A helical surface that mixes exposed hydrophobic side chains with very small residues and scattered charges sets a binder a problem of both shape and chemistry: it has to cover the greasy parts without stranding a charge away from water. The site studied here, on the prohead core protein, was such a surface, and the binder was a nanobody. All structures and changes in binding described here were computed, and none was measured.

Target sequence: MNKFAKMALEGAISELTARAIDYGSAKTRMQMDDGYLTYADNEFETTQAKARYDEAKARVNVIIEEIANVH

Starting nanobody, numbered sequentially rather than by an antibody scheme: EVQLVESGGGLVQPGGSLRLSCAASGRTSTLNVMGWFRQAPGQEREFVALIELYVGLTDYSDSAKGRFTISRDNAKNTVYLQMNSLKPEDTGVYFCAALDMARGGTEYWGQGTQVTVSS

Modelled complex:
Amino acid sequence: MNKFAKMALEGAISELTARAIDYGSAKTRMQMDDGYLTYADNEFETTQAKARYDEAKARVNVIIEEIANVH
Amino acid sequence: EVQLVESGGGLVQPGGSLRLSCAASGRTSTLNVMGWFRQAPGQEREFVALIELYVGLTDYSDSAKGRFTISRDNAKNTVYLQMNSLKPEDTGVYFCAALDMARGGTEYWGQGTQVTVSS
Repeated sequence: MNKFAKMALEGAISELTARAIDYGSAKTRMQMDDGYLTYADNEFETTQAKARYDEAKARVNVIIEEIANVH
Repeated sequence: EVQLVESGGGLVQPGGSLRLSCAASGRTSTLNVMGWFRQAPGQEREFVALIELYVGLTDYSDSAKGRFTISRDNAKNTVYLQMNSLKPEDTGVYFCAALDMARGGTEYWGQGTQVTVSS
């Protein structure tokens, strides 16, 4: 695996890790929030964090598939 | 297709500084990594610096560490190489490169810009 592809994979894994932490944190805040006025804001944030997590996961998968196909 | 255009090369005295720019145009939205390689006459092209475009991870060759800094302006699709404390052995043609793993792992290369460090 060349240096270019290795850097792409390392970056995508780092992104996925950050987005997984963001998503987990958002879910915890939503589950712990008993204030009615903030629940809709927390739900919106959780949905957005999930979308970013899903995008990062897809990017890792694209890179892994390309590395496997090069061989 | 992606086009890479380098600029900022030139002649500089030892100890001087230069800032290289690489502007990317075309289908740039899925680029994963950009960076710089260099080649002196009679030598193989060598890695200088890379930047990963989603989280900003960087990597430098041993010769670049502490003297060169790679950075990106996402709004302009441009990558920069700030080169300080330049030495004659830094002389060569500097190539911008980019990788798109979503498009078959395609590598794009610029035409190069000359950097000459000489008294």

In the starting model, the binder's V33, F37, L50, A97, L99 and E107 surrounded target F4. CDR2 ran along the same helix as far as target E15, while M101 in CDR3 reached target A5, I63 and E66.

The first candidate was V33L+A98W. In CDR1, V33 had rested against target F4, M7 and A8, while A98 in CDR3 had only grazed F4. The variant's predicted binding fell far short of the running best, at this point the starting design. No reliable bound structure emerged. Crowding around F4 was plausible, but neither swap could be blamed individually.

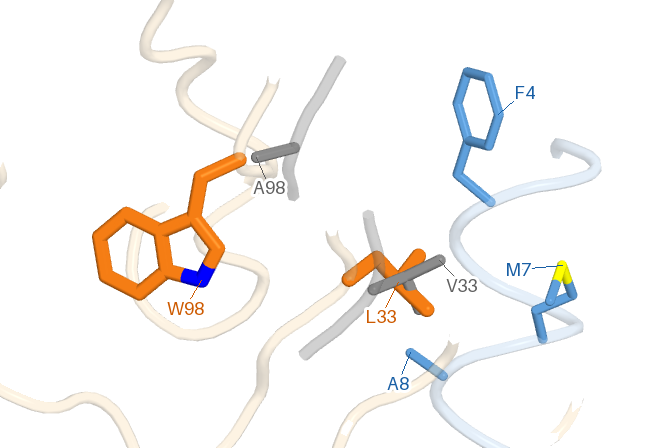
V33L+A98W beside target F4, M7 and A8, with old side chains in gray, new ones in orange and target residues in blue. Dashes in these pictures mark polar contacts in a single prediction; the description keeps to bonds found in a majority of the models.

V33I added a single carbon to that same valine facing target F4, M7 and A8. The variant was predicted to bind worse. Isoleucine kept all three partners, but binder A97 lost touch with F4, suggesting that even a little extra bulk disturbed a close fit.

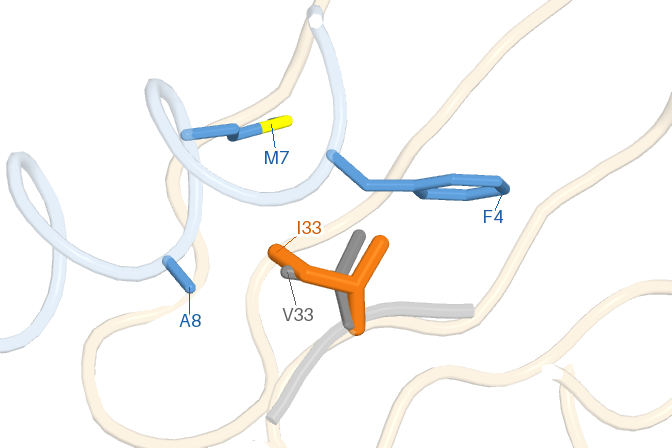
V33I with target F4, M7 and A8.

V55Y put an aromatic ring in CDR2, where valine had lain against target G11, S14 and E15. In the model, this swap strengthened binding, and the candidate became the running best. Tyrosine retained those contacts, and binder L57 now reached G11 too. Glycine leaves a flat patch on a helix, which a broad ring probably covered better than valine.

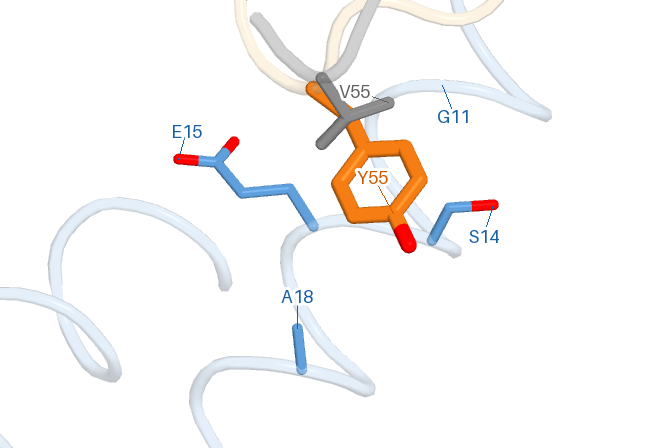
V55Y with target G11, S14, E15 and A18.

Y55R exchanged that ring over target G11, S14 and E15 for a flexible, positive side chain. On this prediction, the swap would make binding weaker. Arginine hydrogen-bonded to S14 and still touched E15, but neither it nor binder L57 contacted G11, and its charge lay near target R19. Lost packing and repulsion may have outweighed the new bond.

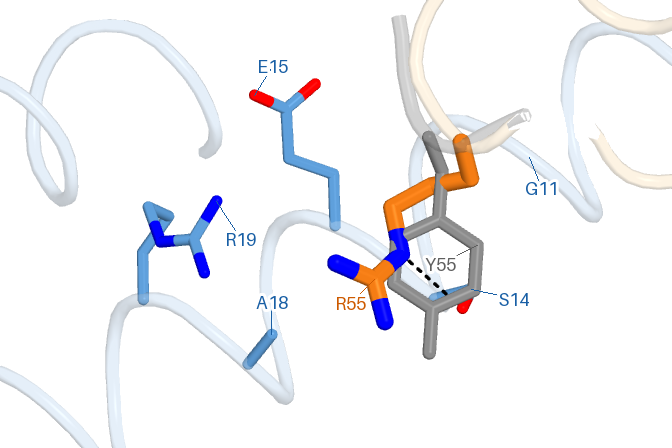
Y55R with target G11, S14, E15, A18 and R19.

V33R+Y55R replaced both the valine on target F4, M7 and A8 and the tyrosine on target G11, S14 and E15. The computed verdict was strongly unfavorable, and the binder could not be placed with confidence. Since Y55R alone had cost less, V33R probably added to the damage by forcing a long, charged group into a hydrophobic space.

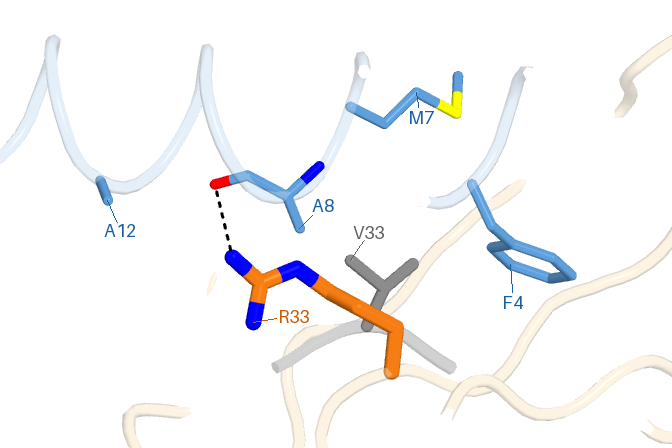
V33R with target F4, M7, A8 and A12.

Y55K+L57I changed two CDR2 residues: Y55, on target G11, S14 and E15, and L57, on target E10 and G11. One would expect this variant to bind far more weakly than the running best. It yielded no dependable complex. Losing the ring or moving the branch point at position 57 could each have spoiled the packing.

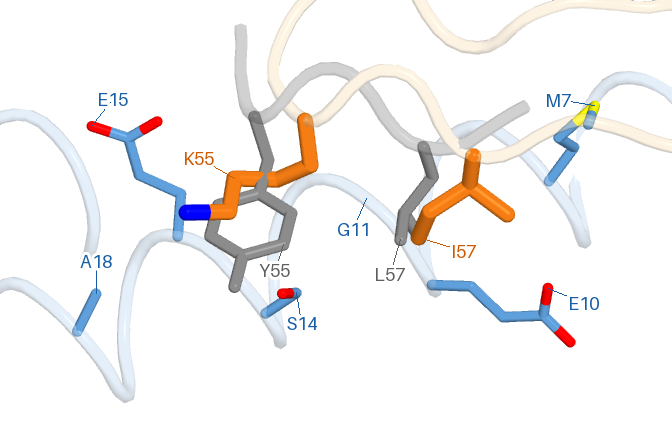
Y55K+L57I with target M7, E10, G11, S14, E15 and A18.

G104K added a positive side chain in CDR3, where glycine had just brushed target E66. The variant's predicted binding paralleled the running best, and the swap was not kept. Lysine also made only marginal contact with E66, so placing opposite charges in the same neighborhood had not produced a salt bridge.

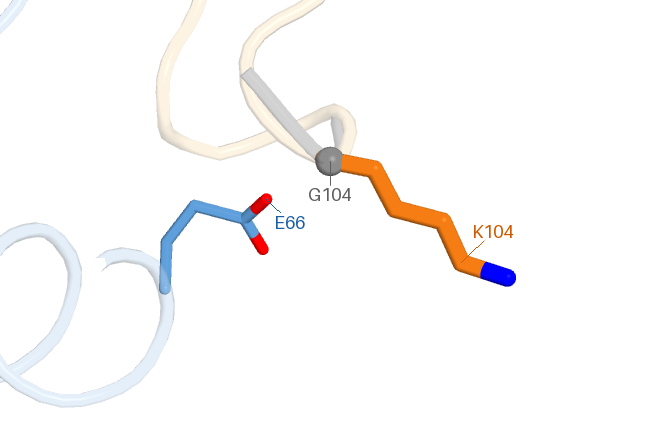
G104K with target E66.

L50I+L99Q altered a CDR2 leucine on target K3, F4 and M7 and a CDR3 leucine on F4. The variant was computed to bind about as well, and the running best stood. Both new residues kept the old partners, Q99 hydrogen-bonded to the backbone of target A5, and binder W109 met F4. The added contacts did not explain why the outcome stayed level.

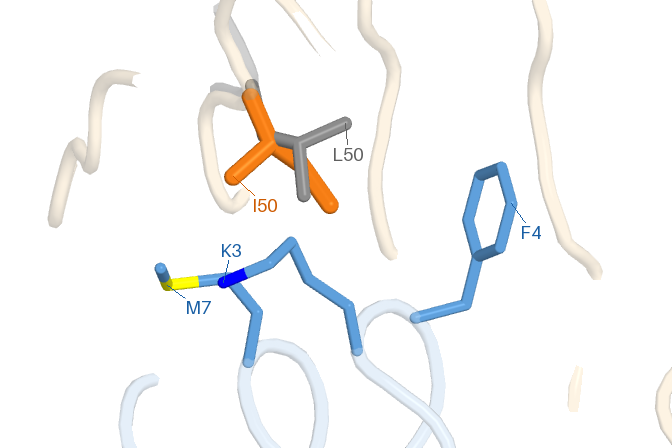
L50I with target K3, F4 and M7.

Y54F removed the hydroxyl from a CDR2 tyrosine that leaned on target R59. This left modelled binding essentially as it was, and tyrosine was retained. Phenylalanine lay against R59 too, implying that the hydroxyl contributed little.

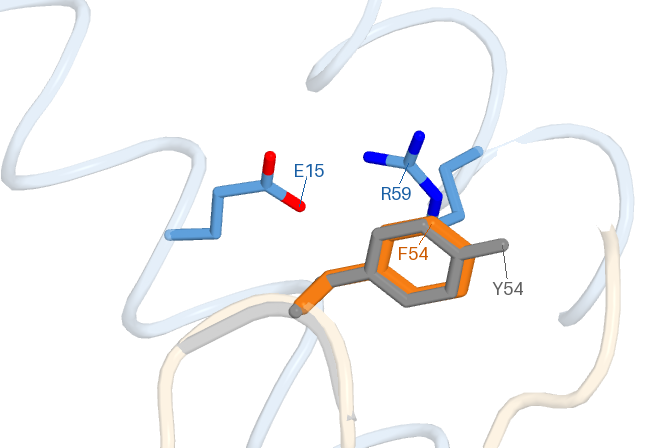
Y54F with target E15 and R59.

L50W introduced the largest side chain where leucine had touched target K3, F4 and M7. On this prediction, binding would be much weaker. There was no trustworthy arrangement to inspect, but since isoleucine had been accommodated here alongside L99Q, tryptophan was probably too big.

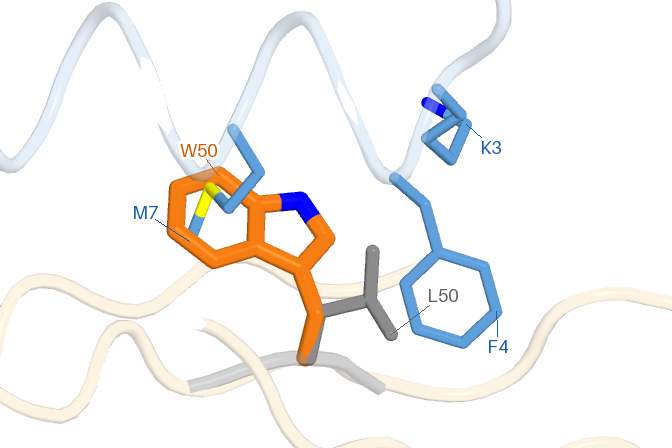
L50W, laid onto the earlier design's pose, with target K3, F4 and M7.

Y55D+G105K put an acid in place of the ring on target G11, S14 and E15, and a base in place of a CDR3 glycine that skimmed target E66. The predicted effect on binding was heavily unfavorable, with no convincing docked structure. A short carboxylate seemed a poor substitute for the ring, although the lysine's share remained unknown.

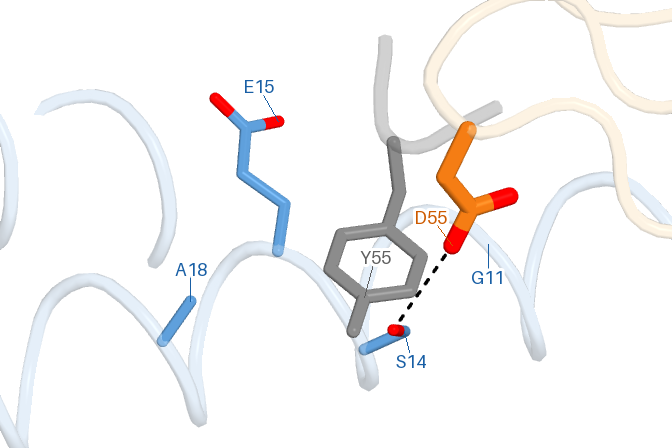
Y55D with target G11, S14, E15 and A18.

L57R brought a positive charge to the position where leucine covered target E10 and G11. One would expect this variant to hold the target far less tightly than the running best. The model gave no secure placement. Despite the nearby glutamate, the position apparently suited nonpolar packing better than a long, charged chain.

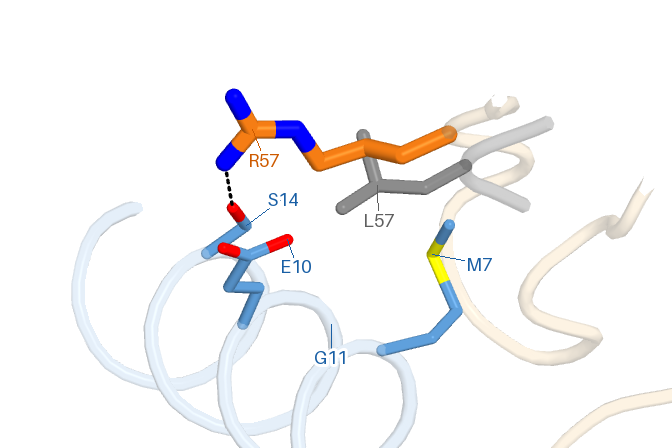
L57R with target M7, E10, G11 and S14.

N32Y+V33T changed adjacent CDR1 residues, the asparagine touching target A8 and the valine touching target F4, M7 and A8. In predicted binding, the variant greatly underperformed the running best, and its contacts could not be established. Threonine has valine's shape but brings a hydroxyl to a greasy patch, while tyrosine adds bulk. Either might have been responsible.

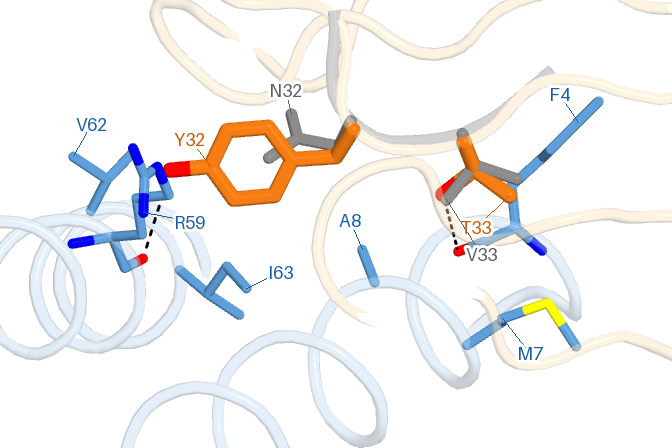
N32Y+V33T with target F4, M7, A8, R59, V62 and I63.

G104S gave a small polar side chain to the glycine at the fringe of target E66. The variant was predicted to bind about equally well and was not carried forward. Serine hardly reached E66, which, together with the lysine result, suggested a peripheral position.

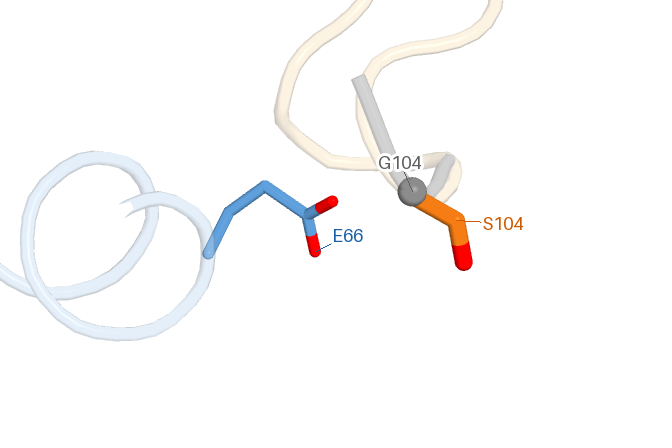
G104S with target E66.

Y54P substituted proline for the tyrosine resting on target R59. The swap sharply weakened computed binding. Proline lost the R59 contact and only grazed target E15. Given that phenylalanine had been tolerated, the likely causes were loss of the aromatic ring, proline's constraint on the loop backbone, or both.

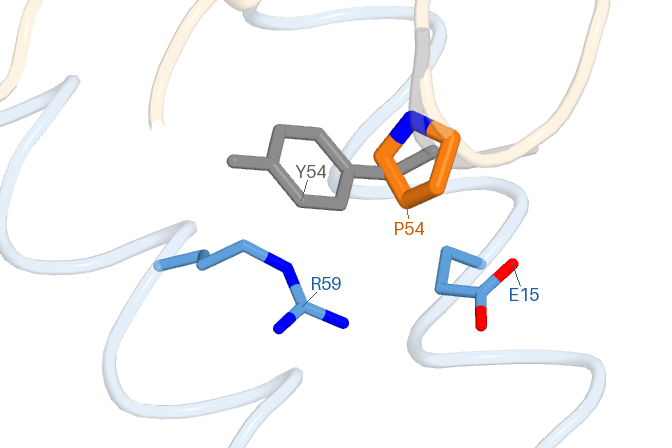
Y54P with target E15 and R59.

Y55E placed a negative charge where tyrosine covered target G11, S14 and E15. By this prediction, the swap would make binding weaker. Glutamate formed a salt bridge with target R19 and still touched S14 and E15, but it no longer reached G11. Both glutamate and arginine had now lost that contact and fared worse, suggesting that coverage mattered more here than an added polar bond.

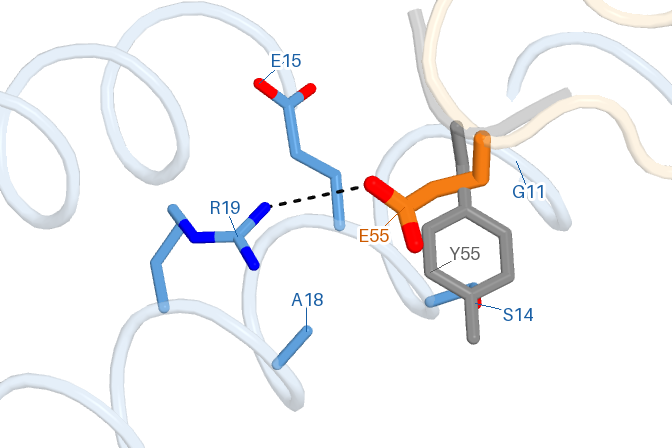
Y55E with target G11, S14, E15, A18 and R19.

N32D+L99S turned the asparagine on target A8 into an acid and the leucine on target F4 into a small polar residue. The computed call was favorable, and this candidate became the running best. D32 still touched A8, S99 still touched F4, and framework W109 joined the cluster around F4. Serine may have let that cluster settle, or aspartate may have improved the electrostatics, but the swaps were not tested separately. The W109 contact was not a sufficient explanation, because it had also appeared with the neutral L50I+L99Q.

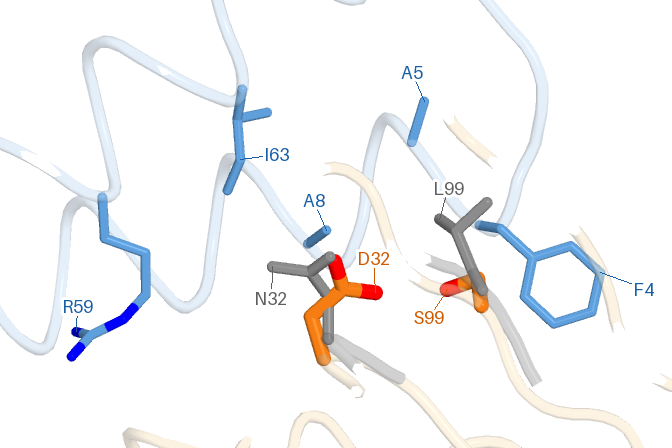
N32D+L99S with target F4, A5, A8, R59 and I63.

The best design overall carried N32D+V55Y+L99S. It was predicted to bind far better than the start, with moderate confidence in its modelled interface.

Final sequence: EVQLVESGGGLVQPGGSLRLSCAASGRTSTLDVMGWFRQAPGQEREFVALIELYYGLTDYSDSAKGRFTISRDNAKNTVYLQMNSLKPEDTGVYFCAASDMARGGTEYWGQGTQVTVSS

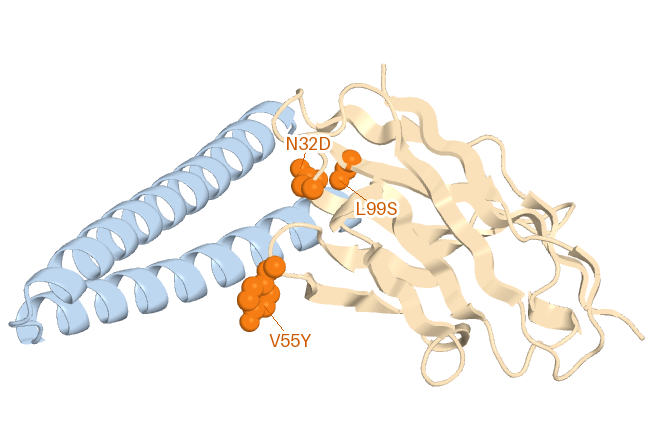
The whole final complex, with the target in pale blue, the binder in pale orange and the side chains that differ from the start as orange spheres.

Taken together, the predictions favored a close-fitting hydrophobic core around target F4 and M7, with valine at binder position 33 and a medium-sized aliphatic residue at 50, backed by F37, A97 and W109. Along the helix, they favored tyrosine at binder position 55 and leucine at 57 over target G11, plus an aromatic ring at 54 against target R59. Aspartate at 32 and serine at 99 were favored as a pair. The salt bridge from binder D59 to target K3, the hydrogen bond from binder E107 to target N2 and the packing of binder M101 persisted, though their importance was never tested.

The predictions argued against extra bulk at binder position 33, tryptophan at 50, proline at 54 and charged side chains at 55 or, as far as arginine showed, at 57. Swaps at 104 made little difference. On this surface, a side chain's fit generally appeared to count for more than the presence of an opposite charge nearby.